Review of a minibinder against an Anaerostipes HD domain protein

The target was an HD domain protein from Anaerostipes, with this sequence: MKRLLYITNHPEYQNAYRQIQDAEKERAFCLHDTGHFLAVSRIAYILVLEERLGVKKDVIYAAGFLHDIGRGKQYAEGIPHEEAGIRVATDILSESPYTTEERNTILLLLRSHRRPDSDKLSCLFGRADKLSRDCCNCKAREECYWPEEKKNNIYRY

The starting design was a minibinder of 67 residues: SPFSFLTERERRELAADPEVRELLEHIARRPRMLRQLERANEAARAAGMSEEERIEAAADMIFDLHN

Computed backbone of the complex, before any changes:
């Protein structure tokens, strides 16, 4: 995916990603790293194929890699990570090989994936985000405060 | 109260949701998370958010700290 490589090699992506990793050094669970971004991207694209939505793979993966990119600013400044992430993603995408329509789709997914009344694609992406956590093998499972019904207790994707 | 940066109403409204209340108890024992919630309150106040808007923003941050 050469268009995804444009995003992950972008200096603004690498800086924002590093800011997350620095802030999460002592975080025991639900890390926001490449492993999470890949899991969300893969699950979201499987759901796209199952629902036959016709969205390109590297558009979904762009959303997966960018959806939490604002977390570093959230930790440092307290602003919502979606808001911070939209600005970072807009700057990265502005001269990217993605079309205007594809850029708008990616930004919509970042803005809307946690909203219950979102369009079908955004709801699907938000579901993928929740499904991405490997609670079955989580090292912090016994110390986790999430109720059992909120955990991913089986592999669905 | 480790949440003295929140108003009495903000604390009451957040604690009304049992899931949020349990997450708040977890935050209270983790100084770095507590500081991050405080920063979110500071940012919401700087943005001119109403008390109702700050309650919603705080709930979102509480979940983000655990997700």

All structures and binding outcomes here are predictions from modeled interfaces, not measurements.

The first mutant combined two swaps in the binder's second helix, E19I and R29W. E19 had rested against target W146, while R29 had no lasting partner on the target. When binding was examined, the prediction was a loss relative to the parent, the best design so far. The mutant could not be placed reliably on the target, and neither swap could be blamed alone.

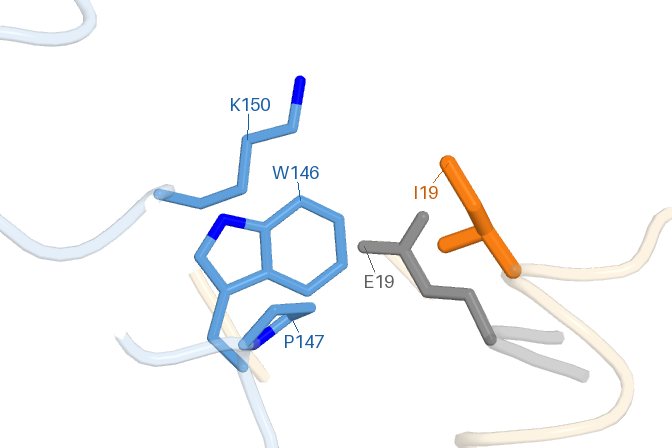
The E19I swap is shown near target W146, P147 and K150, with the old side chain in gray, the new one in orange and target residues in blue. These views use one predicted model apiece and draw its polar contacts as dashes; the discussion ignores those that don't recur across predictions.

F63I, in the fourth helix, replaced a phenylalanine that lay against target W146. The predicted consequence was much better binding, and this mutant became the parent. I63 only grazed target R114 and W146. Nearby, binder D64 traded its packing against target R71 and Q74 for packing against R114, and binder L65 met target Y75. Removing the bulky ring may have let this end of the helix settle more favorably.

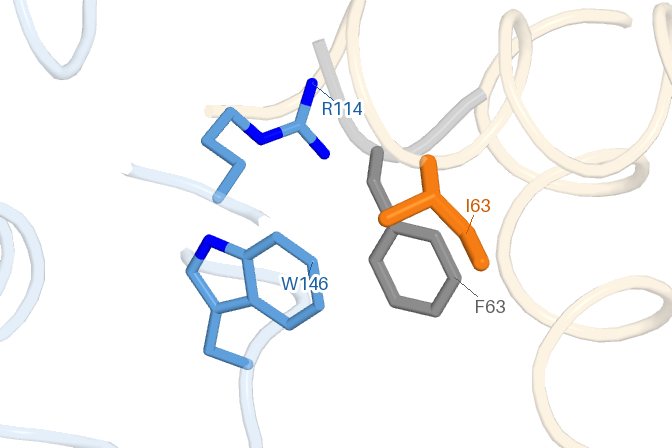
The F63I swap is shown with target R114 and W146.

D64N removed the charge from a well-connected binder residue. D64 had formed salt bridges with target R71 and R114, hydrogen bonds with Q74 and H81, and a backbone hydrogen bond with R71, although it also lay near the target's acidic E82. Our model estimated that the swap greatly diminished binding, so D64 stayed. No dependable bound structure emerged. Asparagine probably suited this basic site poorly, though the result did not separate the lost charge from the altered hydrogen bonding of an amide.

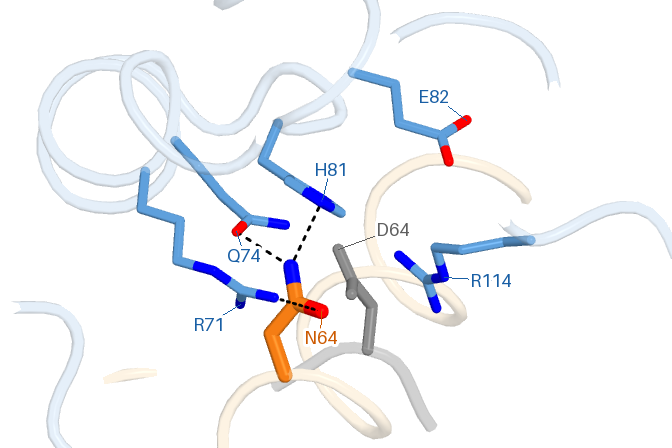
The D64N swap is shown among target R71, Q74, H81, E82 and R114.

A40V enlarged an alanine in the third helix that sat against G78, in a target loop. Predicted binding seemed far weaker than for the parent, and the swap was dropped. The model found no convincing placement for the mutant. Glycine lets a helix approach the target backbone closely, and the gap probably had no room for a branched valine.

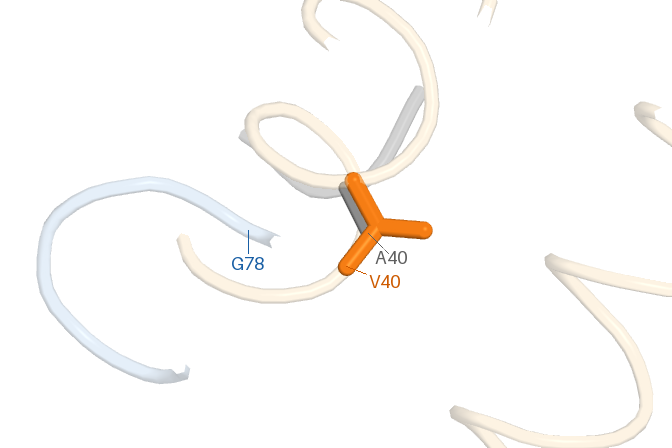
The A40V mutant is laid onto the parent's pose beside target G78.

R32L, also in the third helix, replaced an arginine that lay along target E26 and formed a salt bridge with it. Carrying this swap, the binder was predicted to bind better, and it became the parent. L32 made only light contact with E26, but binder D60 gained a salt bridge with target R114, and binder M61 reached target P80. An exposed salt bridge is often worth little because water competes for both charges, and the shorter leucine may have allowed a better fit elsewhere.

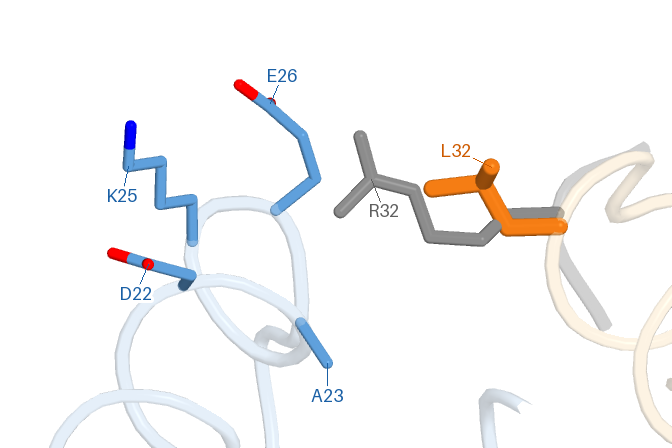
The R32L swap is shown with target D22, A23, K25 and E26.

I63Y put an aromatic ring where isoleucine had just brushed target W146. Binding was examined again, and the computed result was a large loss, so I63 was kept. The tyrosine pressed against W146, while the salt bridges from binder D60 to target R114 and from binder D64 to target R71 disappeared, as did the contact of binder M61 with target P80. Together with the earlier phenylalanine, this suggested that a ring here engaged W146 at the expense of more useful contacts along the helix.

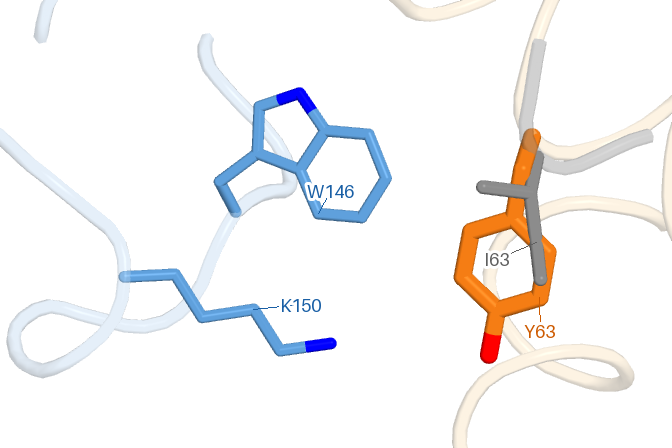
The I63Y swap is shown with target W146 and K150.

The next mutant paired H26Y with L65G. In the second helix, H26 had touched target F29 and Y145. In the fourth, L65 had leaned on target Y75 and made a backbone hydrogen bond with target R27. For this pair, modeled binding worsened sharply, and neither swap was kept. There was no trustworthy complex to inspect. Glycine could have loosened the helix and removed packing, or tyrosine could have crowded its site, but the two were not tested separately.

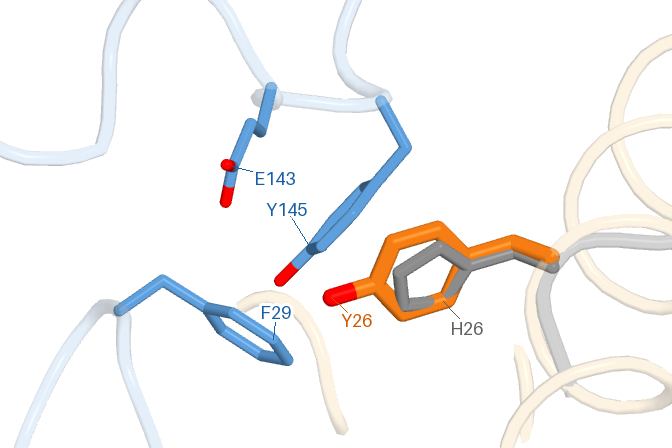
The H26Y swap is shown near target F29, E143 and Y145, with the mutant laid onto the parent's pose.

I63P exchanged the isoleucine at the edge of target W146 for proline. The model estimated that this severely reduced binding, and the parent stood. The mutant's position on the target was left uncertain. Proline lacks the backbone hydrogen that a helix uses for bonding, so it probably distorted the turn carrying binder D64 and its neighbors.

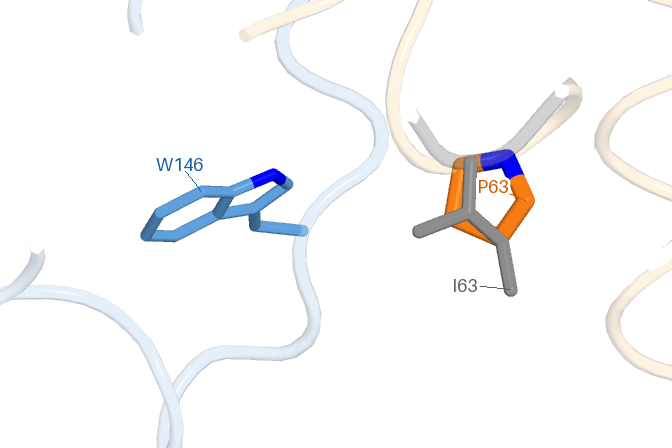
The I63P swap is shown beside target W146.

D60S and D64S together replaced two acidic side chains in the fourth helix. Both had formed salt bridges with target R114, and D64 had also bonded to target R71, Q74 and H81. Predicted binding seemed about level with the parent, which was retained. The binder shifted, with S60 forming a hydrogen bond to target Q74 and touching P80. S64 kept the hydrogen bonds to target Q74 and H81 and made backbone bonds with R27 and R71. The third helix gained contacts with target A23 and E77, while the second lost those with K150, W146 and F29. A charge at position 64 therefore appeared dispensable in this setting. Serine may have fitted where asparagine did not, or S60 may have offset a loss.

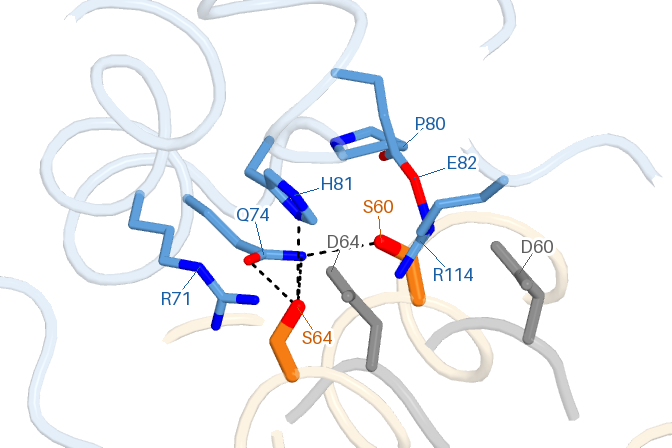
The D60S and D64S swaps are shown with target R71, Q74, P80, H81, E82 and R114.

M61L changed a fourth-helix methionine that lay against target Q74 and P80. With leucine there, the binder was expected to bind far worse than the parent, and M61 stayed. L61 touched target Q74 and Y75. A few contacts appeared elsewhere, but binder R39 lost its hold on target Y75 and A76, and binder L23 left target W146. The branched leucine probably could not follow the path of the slender methionine and so disturbed the neighboring helices.

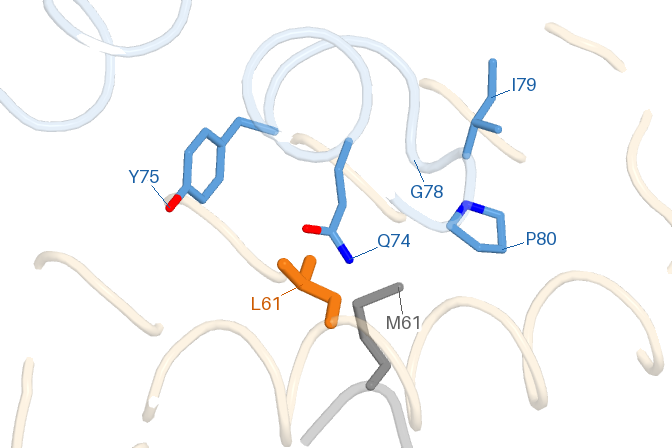
The M61L swap is shown with target Q74, Y75, G78, I79 and P80.

N67Q lengthened the binder's C-terminal side chain. N67 had made backbone hydrogen bonds with target R27 and H32. The comparison gave a predicted loss of binding relative to the parent, and the swap was set aside. Q67 preserved both bonds, and binder D60 replaced D64 as the like charge near target E82. These small changes did not clearly explain the loss.

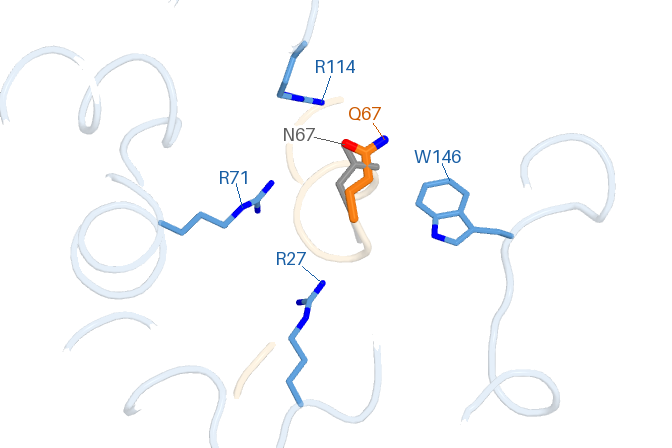
The N67Q swap is shown with target R27, R71, R114 and W146.

R39K altered a third-helix arginine that had donated a hydrogen bond to the backbone of target Y75 and rested on A76. The modeled consequence was weaker binding, so R39 remained. K39 only skimmed target residues Y75 through G78, and binder M61 lost touch with target P80. Since the positive charge was preserved, the reach and hydrogen-bonding geometry of arginine were probably what mattered at the end of this target helix.

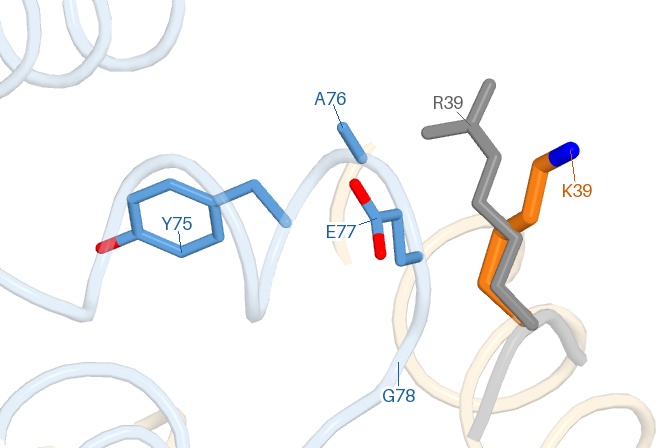
The R39K swap is shown with target Y75, A76, E77 and G78.

E52D shortened an acidic residue in the fourth helix that had no consistent contact with the target. Our model estimated that binding was essentially unchanged, and the parent was kept. D52 found no steady partner either, as might be expected for a conservative swap away from the interface.

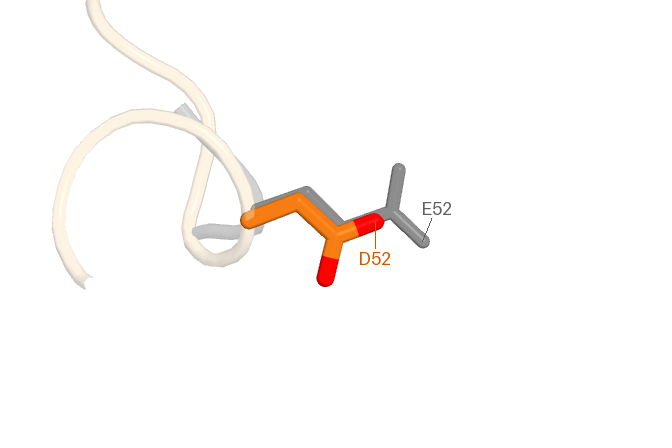
The E52D swap is shown with no target residue close enough to be drawn.

N67G removed the side chain from the terminal residue, whose backbone had bonded to target R27 and H32. Binding appeared much weaker in the prediction than for the parent, so N67 stayed. G67 kept only the bond to H32, and binder H26 lost contact with target F29. The added flexibility of glycine may have made the terminus harder to hold in place.

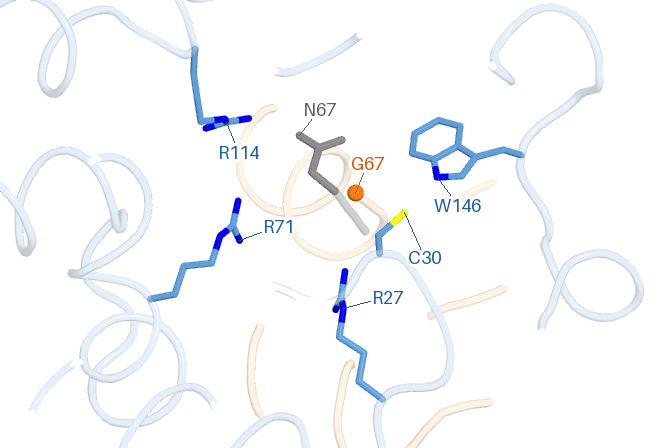
The N67G swap is shown with target R27, C30, R71, R114 and W146.

A40Q placed a long polar side chain where alanine had met target G78. Carrying it, the binder was predicted to bind far worse than the parent, and the swap was discarded. As with valine, no reliable bound arrangement was found. That two chemically different replacements fared alike pointed to size as the likely problem.

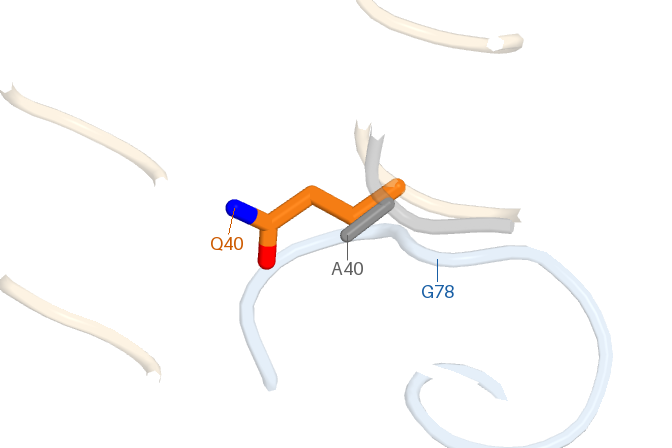
The A40Q mutant is laid onto the parent's pose next to target G78.

Q36M replaced a third-helix glutamine that lay against target Y75. When its binding was computed, the result was a large loss, and Q36 was retained. Methionine still touched Y75, but binder A43 came away from target G78. The polar amide may have helped to position the helix, although the contacts did not account for so large an effect.

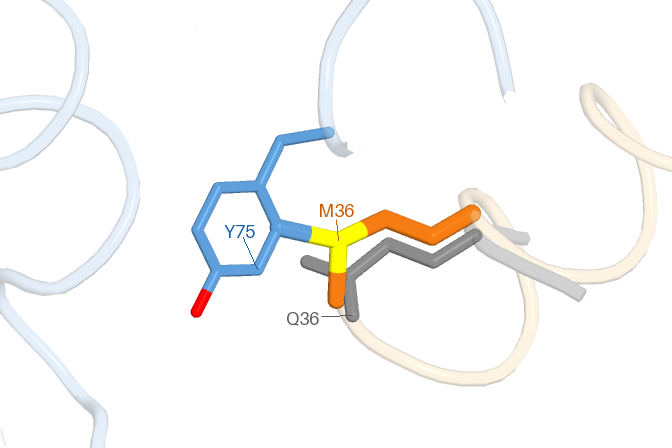
The Q36M swap is shown beside target Y75.

A57G and D60S were combined in the fourth helix. A57 had no regular target contact, and D60 had formed a salt bridge with target R114. For these swaps, predicted binding improved, and the mutant became the parent. The binder shifted, leaving G57 lightly touching target G78 and P80, while S60 bonded to target Q74 and rested on P80. Binder Q36, A43 and M61 gained contacts with target A23, E77 and Y75, respectively, and the second helix lost those with K150, W146 and F29. Much of this had also happened with D60S and D64S, suggesting that S60 drove the movement. Smaller side chains may have let the helix approach the target loop, but neither swap could be credited alone with the gain.

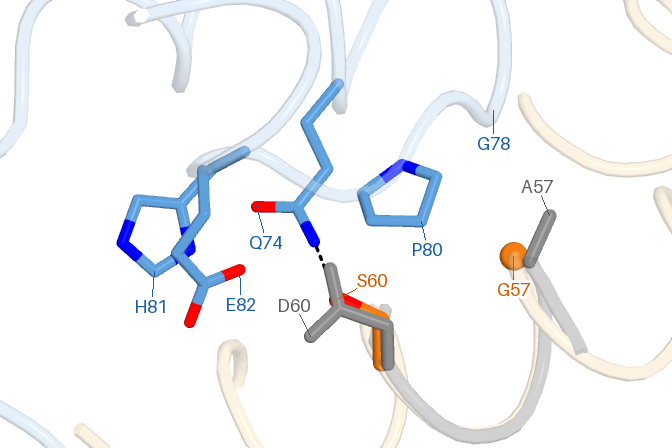
The A57G and D60S swaps are shown with target Q74, G78, P80, H81 and E82, with the old binder laid onto the new pose.

The best design carried R32L, A57G, D60S and F63I. Its interface was modeled with confidence, and it was predicted to bind far better than the starting design.

Its sequence was: SPFSFLTERERRELAADPEVRELLEHIARRPLMLRQLERANEAARAAGMSEEERIEGAASMIIDLHN

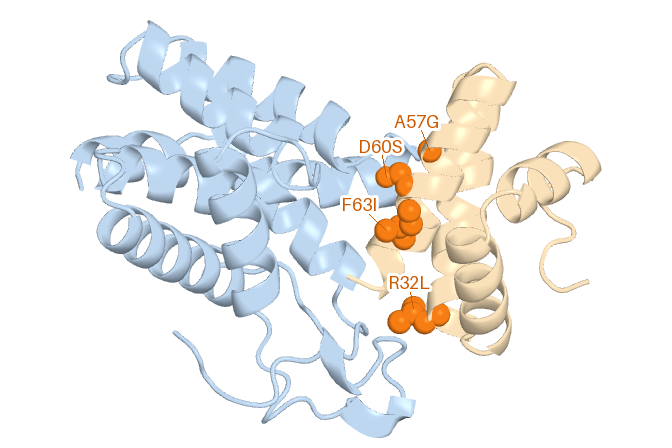
The whole final complex is shown with the target in pale blue, the binder in pale orange and the side chains that differ from the start as orange spheres.

Overall, the predictions favored a binder whose fourth helix lay closely along the target from R71 to H81. Binder D64 carried the central polar network with target R71, Q74, H81 and R114. Serine was tolerated there alongside S60, whereas asparagine alone was strongly disfavored. Position 61 favored a flexible methionine over leucine, and position 63 favored isoleucine over aromatic rings or proline. Glycine at 57 and serine at 60 were favored as a pair beside target P80.

On the binder's third helix, the predictions preferred leucine at 32 beside target E26, glutamine at 36 against Y75, arginine at 39 and a small alanine at 40, though the last two were tested before the final shift and were not among the final contacts. Asparagine suited the C terminus near target H32. The second helix finished against target Y145 and E143, but its side-chain preferences were never isolated. The main things the predictions argued against were added bulk opposite target G78, a ring at binder position 63 against target W146, and changes likely to kink or loosen the binder's last few residues.